Mutating a nanobody against a gamma-butyrobetaine hydroxylase-like domain

The target is a gamma-butyrobetaine hydroxylase-like N-terminal domain-containing protein from an Acidobacteriota bacterium.

Target sequence: MKPARIEIFPSGELGIVWEDGHESFYPGKDLRCQCRCALCVDEATGRKILDDARVPGDVRPARADPVGNYGINIAFSDGHSTGIYANRWLREHCPCGGPH

Starting nanobody, numbered sequentially along the chain: DVQLVESGGGLVQAGGSLRLSCAASGFSFSNYAMYWGRQAPGKGREWVSGIMPKGGHTAYASSVKGRFTISRDNAKNTLYLQMNNLKPEDTALYYCVKLKSDGSYLGSLDDDLYYWGQGTQVTVSS

Structure prediction before any mutation:
């Protein structure tokens, strides 16, 4: 499932309208703390390197760019820009609590 | 030819209420998130609130949370802002705002990526 539209809200949420019409609304800090890039997760062990307590409480997405047809690179206001979030992952982790 | 036409502004005493409307045309209104922004005299533009296309998700600047309510009527292509318990610091030109690009993943806080309407003046006297 691909995003049809991506919105960054001034209060720090990332909004996605999916091709099937479903809408997802992600708090920016939650996305930042779930980054799986090599700076946030040890590739050899899978252990989380990122300390959530060090992420600013007001961190927010600053830019979102498509990567191929499978994901989104999200740059954050804390300067972190190396995270690629798979479309499948984003859909499966939608905070709405409903079926995905 | 996106058109965003705000109305409902005026002069109100502190503690009062106003309801702003934005009539939208030139695009498929129900497919887009919509926003309110404002600009106080001598200050830069400030984001106030946003709403997802179906109206199920809303967000607010901390300065207005609990006092302002964004809503939309997709059948009427109209965006609303209900403003309660108004304060003198809410005095500003209020704008209806829409992202310029369909499906853009360049979602930036940069004002150049958005259409802004002409604005409606809200003046809150003490």
């Amino acid at each position: 499932m691909k995003p049809a539209r991506i919105e960054i809200f001034p209060s720090g949420e990332l909004g996605i309208v999916w091709e099937d019409g479903h809408e997802s609304f992600y708090p920016g800090k939650d996305l930042r703390c779930q980054c799986r890039c090599a700076l946030c997760v040890d590739e050899a062990t899978g252990r989380k390197i990122l300390d959530d307590a060090r992420v600013p409480g007001d961190v927010r997405p600053a830019r979102a760019d498509p990567v191929g047809n499978y994901g989104i690179n999200i740059a954050f206001s804390d300067g972190h820009s190396t995270g690629i979030y798979a479309n499948r992952w984003l859909r499966e982790h939608c905070p709405c609590g409903g079926p995905h | 030819d996106v058109q965003l036409v705000e109305s409902g502004g005026g002069l109100v005493q502190a503690g009062g209420s106003l309801r702003l409307s934005c009539a939208a045309s030139g695009f498929s209104f129900s497919n887009y998130a919509m926003y309110w922004g404002r600009q106080a005299p001598g200050k830069g533009r400030e984001w106030v609130s946003g709403i997802m296309p179906k109206g199920g998700h809303t967000a607010y600047a901390s300065s207005v949370k609990g006092r302002f309510t964004i809503s939309r009527d997709n059948a009427k292509n109209t965006l609303y802002l209900q403003m309660n318990n108004l304060k003198p610091e809410d005095t500003a030109l209020y704008y209806c705002v829409k992202l310029k690009s369909d499906g853009s993943y360049l979602g930036s806080l940069d004002d150049d990526l958005y259409y802004w309407g002409q604005g409606t003046q809200v003046t809150v006297s003490s």

All structures and outcomes here are computed predictions that no experiment has verified.

Trial 1 changes glycine 55 to serine in the binder's CDR2 loop, where the glycine has no steady contact with the target. If built, would this variant beat the starting design?

Result: Probably not; they are predicted to be even, and the start remains the incumbent. Ser55 hydrogen-bonds to target Glu23, but binder Lys54 loses its packing there and its hydrogen bond to target Gly21. The changes seem to cancel.

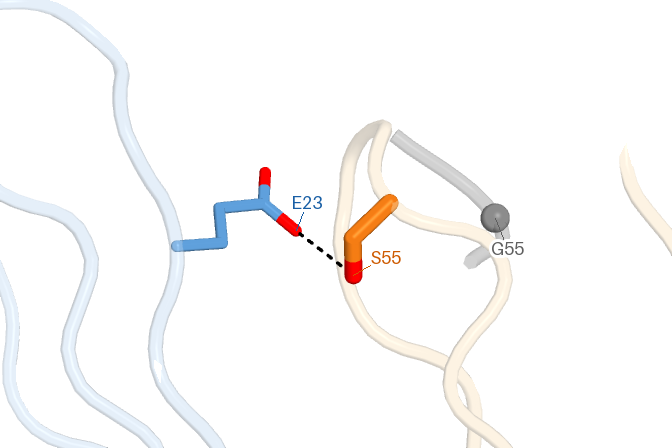
Glycine 55 to serine, overlaid near target Glu23, with the old residue gray, the new one orange and the target blue. These views use one predicted model apiece and draw its polar contacts as dashes; the description keeps to bonds found in a majority of the models.

Trial 2 changes alanine 33 to glycine, glycine 50 to alanine and glycine 107 to arginine. Ala33 rests on target Glu7, while Gly50 grazes target Phe9 and Gly107 grazes target Ile8 and Ala62. Is binding tightened or loosened?

Result: Loosened, by the look of the prediction. Ala50 meets Phe9, but Gly33 hardly reaches Glu7 and Arg107 finds little to hold. Other contacts come and go, and no single mutation can be blamed.

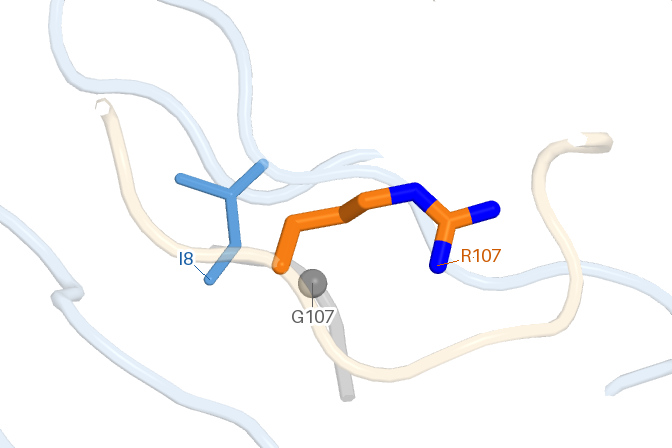
Glycine 107 to arginine, with target Ile8.

Trial 3 changes glycine 50, at the edge of target Phe9, to tyrosine. Should this variant bind worse than the incumbent?

Result: Yes, it is predicted to bind worse. Tyr50 contacts target Phe9, Pro10 and Phe25 and hydrogen-bonds to Ser11 and Glu13, yet binder Ala33, Met52 and Ala59 each lose a contact. The large ring may disturb the surrounding fit.

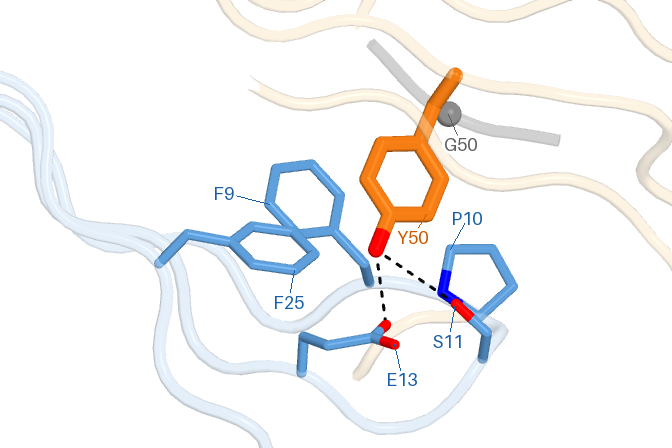
Glycine 50 to tyrosine, with target Phe9, Pro10, Ser11, Glu13 and Phe25.

Trial 4 changes histidine 57 to valine, threonine 58 to methionine and glycine 107 to serine. His57 lies against target Phe25, Thr58 brushes it, and Gly107 skims target Ile8 and Ala62. Is the variant expected to keep, gain or lose binding?

Result: It is expected to lose a great deal. The new residues make similar contacts, while binder Pro53 leaves target Glu23 and binder Met52 reaches target Ile16. These shifts hardly explain so large a drop.

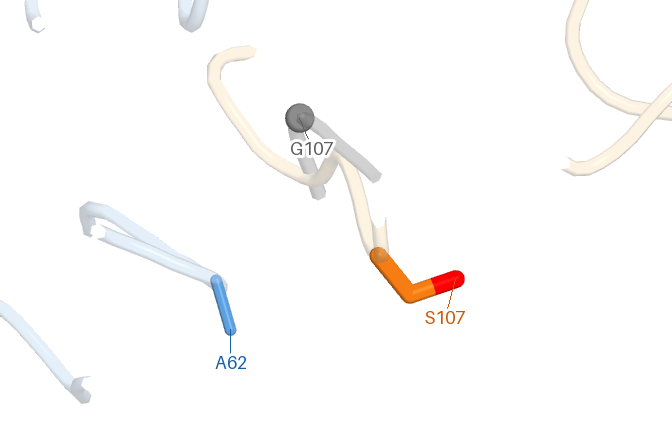
Glycine 107 to serine, overlaid near target Ala62.

Trial 5 changes glycine 50, just within reach of target Phe9, to methionine. Does that weaken or strengthen the grip?

Result: It weakens the predicted grip. Met50 presses on target Phe9 and Phe25, but binder Ala33 and Ala59 lose their contacts, as they do with tyrosine. Even a flexible side chain seems to crowd this spot.

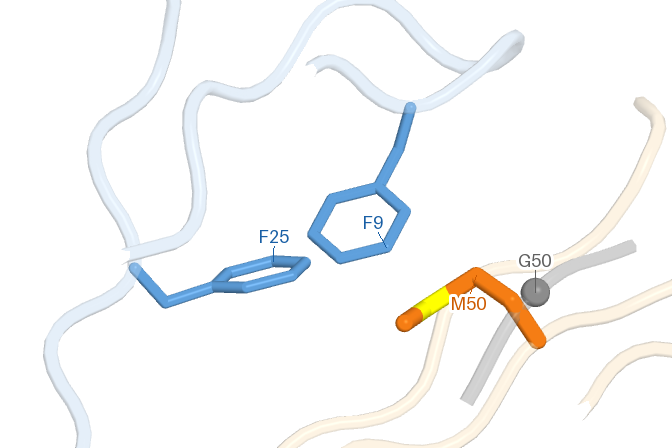
Glycine 50 to methionine, with target Phe9 and Phe25.

Trial 6 changes tyrosine 35 to glutamine, leucine 99 to phenylalanine and aspartate 102 to arginine. Tyr35 hydrogen-bonds to target Glu7 and leans on Phe9, Leu99 grazes target Ile6 and Glu7, and Asp102 forms a salt bridge with target Arg5. Do these mutations raise binding?

Result: They don't; predicted binding is flat. The hydrogen bond and salt bridge both disappear, and Phe99 makes no steady contact. Those polar links may be worth little overall, perhaps because water competes for them.

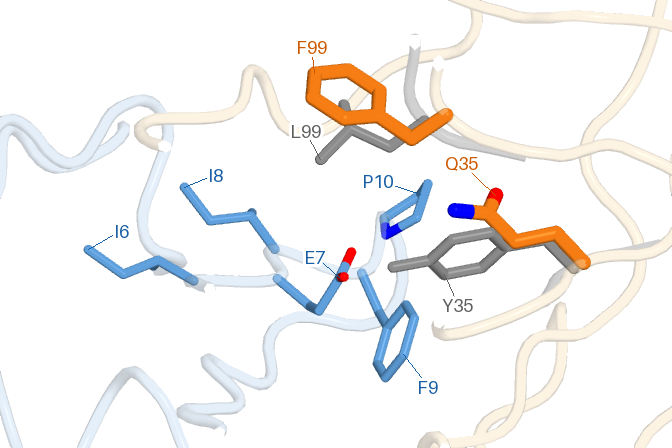
Tyrosine 35 to glutamine and leucine 99 to phenylalanine, with target Ile6 through Pro10.

Trial 7 changes isoleucine 51, which only brushes target Phe9, to phenylalanine. Would this variant outdo the incumbent?

Result: Probably not; they are modelled as even. Phe51 engages Phe9 just as lightly. Nearby, binder Gly55 gains a backbone hydrogen bond to target Glu23 as binder Lys54 loses two contacts, much like the exchange in trial 1.

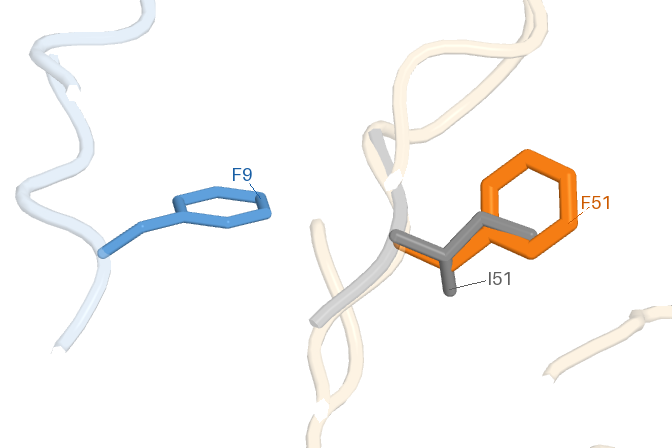
Isoleucine 51 to phenylalanine, with target Phe9.

Trial 8 changes glycine 107 to valine in CDR3, where the glycine skims target Ile8 and Ala62. Does binding tighten or loosen?

Result: It tightens in the prediction, and this variant becomes the incumbent. Val107 nestles against target Ile6 and Ile8 and forms a backbone-to-backbone hydrogen bond with target Ala64, while binder Leu109 reaches target Pro10. Valine is hydrophobic and favors an extended backbone, which plausibly suits both the isoleucines and the strand carrying Ala64.

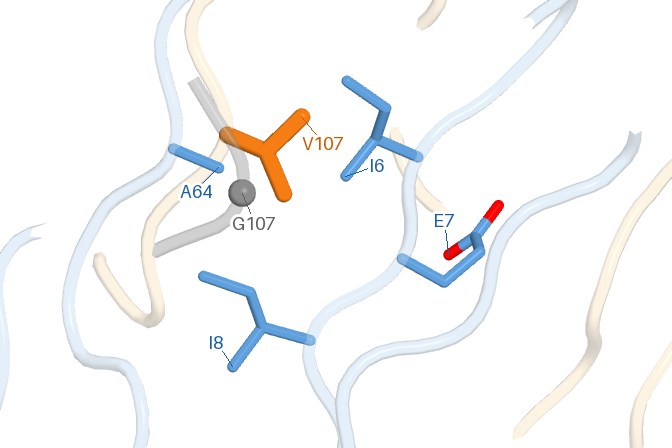
Glycine 107 to valine, with target Ile6, Glu7, Ile8 and Ala64.

Trial 9 changes methionine 52 to leucine. The methionine lies across target Phe9, Gly15, Glu23 and Phe25. Should we expect worse binding than the incumbent's?

Result: Yes, the computed binding is worse. Leu52 keeps the other partners but misses Gly15. A glycine in a strand can leave a hollow, which slender methionine probably enters more easily than branched leucine.

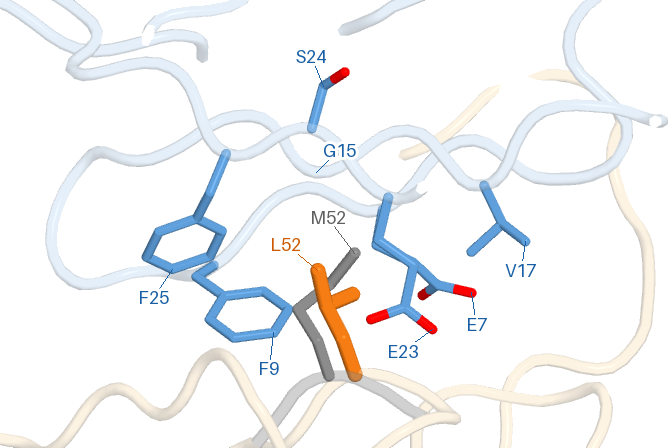
Methionine 52 to leucine, with target residues including Phe9, Gly15, Glu23 and Phe25.

Trial 10 changes histidine 57 to arginine, threonine 58 to asparagine and serine 104 to alanine. His57 rests on target Phe25, Thr58 grazes it, and Ser104 has no steady partner. Will binding be kept, gained or lost?

Result: A gain is predicted, and all three mutations join Val107 in the incumbent. Ala104 sits against target Pro3 and Ile6 and pairs its backbone with target Ala4. Binder Val107 adds packing on target Ala64, though binder Ala59 leaves target Phe9. Contacts at 57 and 58 look unchanged, so better seating of CDR3 is a plausible cause, but no variant isolates it.

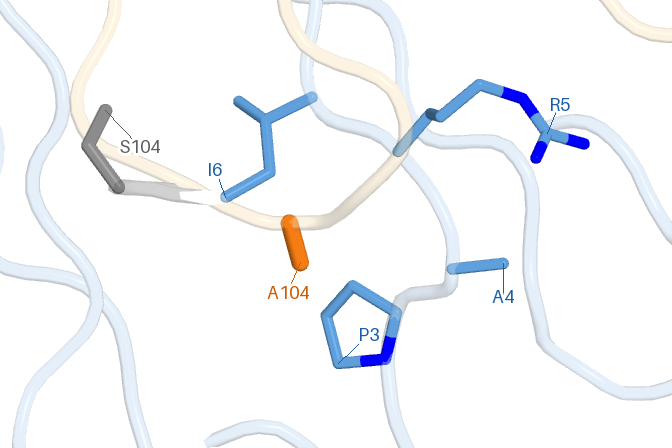
Serine 104 to alanine, overlaid beside target Pro3, Ala4, Arg5 and Ile6.

Trial 11 changes valine 107 to isoleucine. The valine contacts target Ile6, Ile8 and Ala64 and bonds to the Ala64 backbone. Is the grip weakened or strengthened?

Result: It is greatly weakened in the model. Ile107 only skims target Ile8 and Ala62, the backbone bond is gone, and binder Ser108 leaves target Arg63. One extra carbon may be enough to unseat this stretch of the loop.

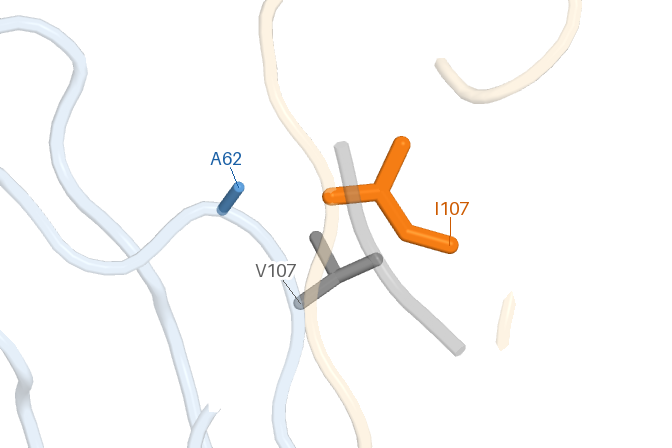
Valine 107 to isoleucine, overlaid near target Ala62.

Trial 12 changes serine 108, which lies against target Arg63, to glycine. Does this raise binding?

Result: It doesn't; it lowers predicted binding. Gly108 has no steady contact, and binder Val107 and Leu109 lose packing on target Ala64 and Ile8, respectively. Glycine's flexibility may loosen its neighbors.

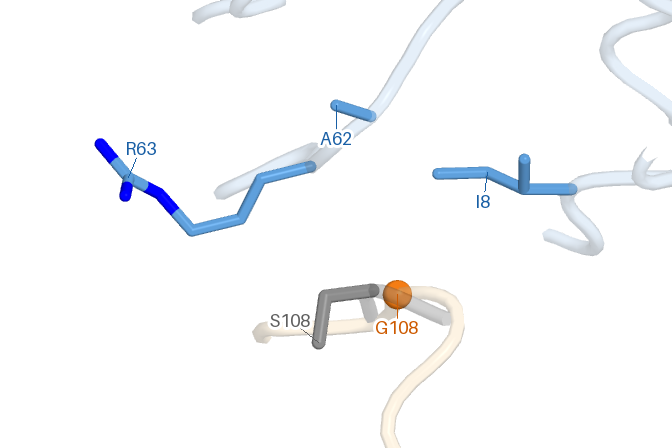
Serine 108 to glycine, with target Ile8, Ala62 and Arg63.

Trial 13 changes tyrosine 105 to glycine. In the incumbent, the tyrosine only brushes target Ile6, Ala64 and Pro66. Would this variant, once made, bind better?

Result: Probably not; the prediction is about level, and the incumbent stays. Gly105 keeps the same faint contacts, suggesting that the ring adds little.

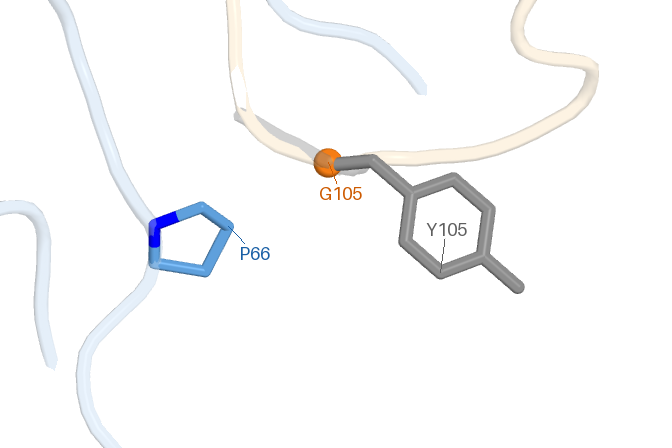
Tyrosine 105 to glycine, with target Pro66.

Trial 14 changes glycine 50 to lysine, methionine 52 to asparagine and glycine 103 to leucine. Gly50 grazes target Phe9, Met52 covers target Phe9, Gly15, Glu23 and Phe25, and Gly103 skims target Ala4 and Arg5. Is binding tighter or looser?

Result: Far looser, as predicted, with no reliable placement of the binder from which to read contacts. Charged and polar groups may suit the target's aromatic patch poorly, though Leu103 could also contribute.

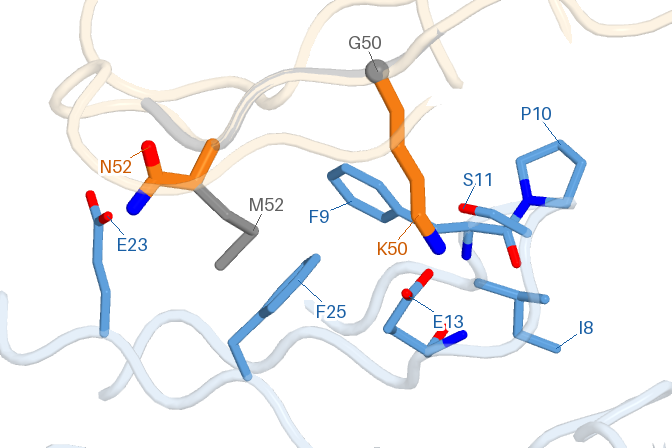
Methionine 52 to asparagine and glycine 50 to lysine, laid onto the incumbent's pose near target Phe9, Glu23 and Phe25.

Trial 15 changes tyrosines 32 and 35 to phenylalanine and arginine 57 to glutamine. Tyr32 rests on target Arg5, Tyr35 bonds to target Glu7 and contacts Phe9 and Pro10, and Arg57 lies on target Phe25. Should this variant bind worse?

Result: Yes, it is predicted to fall below the incumbent. The packing survives, but Phe35 lacks the hydroxyl that bonds to Glu7. That is an uncertain explanation, since trial 6 loses the same bond at no net cost.

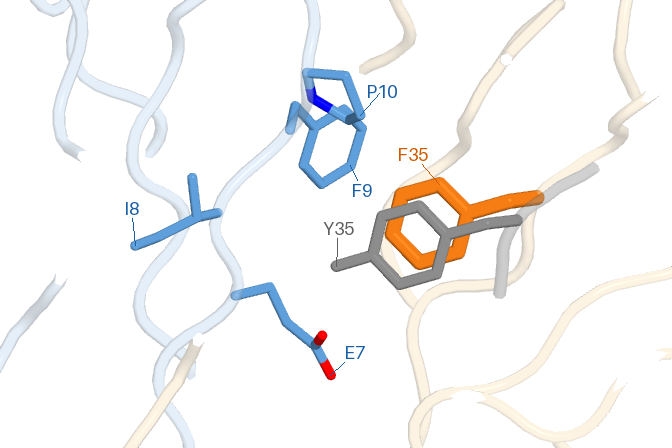
Tyrosine 35 to phenylalanine, with target Glu7, Ile8, Phe9 and Pro10.

Trial 16 changes leucine 99 to phenylalanine, alanine 104 to tryptophan and leucine 106 to valine. Leu99 grazes target Ile6 and Glu7, Ala104 engages target Pro3, Ala4 and Ile6, and Leu106 rests on target Arg63 and Asp65. Does the variant keep, gain or lose binding?

Result: A large loss is expected. Trp104 keeps the backbone bond and spreads as far as target Pro66 and Ile72, but Val106 hardly reaches its partners and binder Val107 loses packing on target Ala64. The added contact apparently cannot offset a poorer fit further along CDR3.

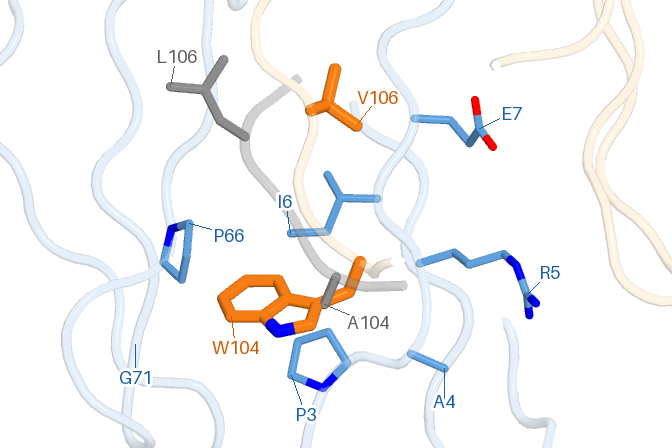
Alanine 104 to tryptophan and leucine 106 to valine, with target Pro3 through Glu7, Pro66 and Gly71.

Trial 17 changes tyrosine 35 to phenylalanine, asparagine 58 to arginine and leucine 99 to alanine. Tyr35 bonds to target Glu7, Asn58 brushes target Phe25, and Leu99 grazes target Ile6 and Glu7. Does binding rise?

Result: It doesn't; predicted binding falls sharply. The Glu7 bond goes, and binder Leu106, Val107 and Ser108 each lose an interaction, including the backbone bond to target Ala64, despite new CDR3 contacts with target Arg5 and Pro66. Leu99 may help support the loop, but its role is not isolated.

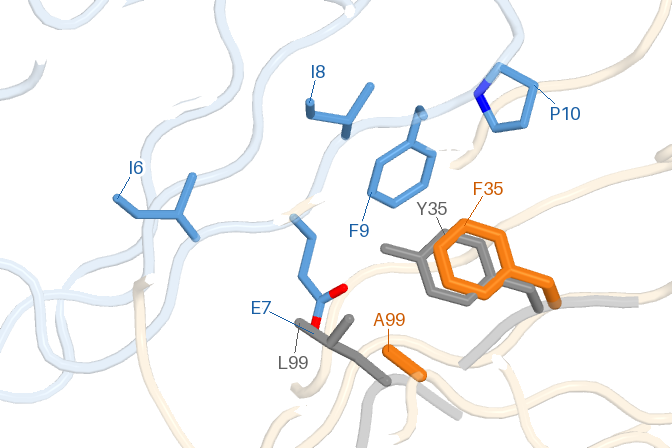
Tyrosine 35 to phenylalanine and leucine 99 to alanine, with target Ile6 through Pro10.

The best design overall comes from trial 10 and carries Arg57, Asn58, Ala104 and Val107. It is predicted to bind better than the start, with moderate confidence in the modelled interface.

Final sequence: DVQLVESGGGLVQAGGSLRLSCAASGFSFSNYAMYWGRQAPGKGREWVSGIMPKGGRNAYASSVKGRFTISRDNAKNTLYLQMNNLKPEDTALYYCVKLKSDGAYLVSLDDDLYYWGQGTQVTVSS

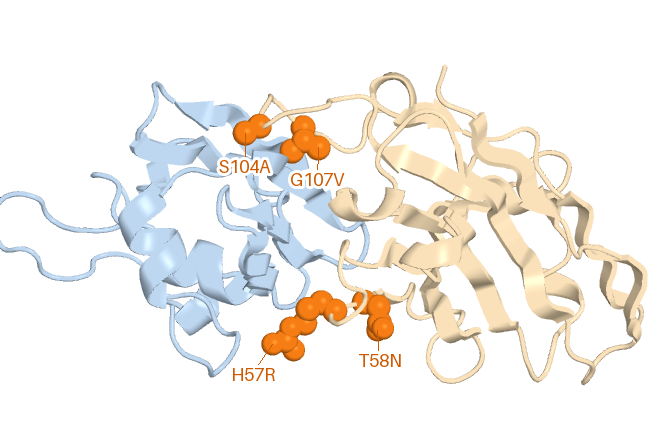
The final complex, with the target pale blue, the binder pale orange and the mutated side chains as orange spheres.

The predictions favor a binder whose CDR3 pairs its backbone with target Ala4 and Ala64 and sets compact hydrophobic side chains against target Ile6 and Ile8. Valine at binder position 107 is the clearest preference, beating both glycine and isoleucine. Binder Ser108 does better than glycine, while support for Ala104 and Leu106 comes only from combined mutations.

Around target Phe9 and Phe25, the predictions favor methionine at binder position 52 and glycine at 50, with Tyr35 and Arg57 as reasonable residues to keep. They argue against filling position 50, swapping Met52 for leucine, enlarging Val107 or adding contacts at the expense of CDR3's fit along target Arg63 to Asp65.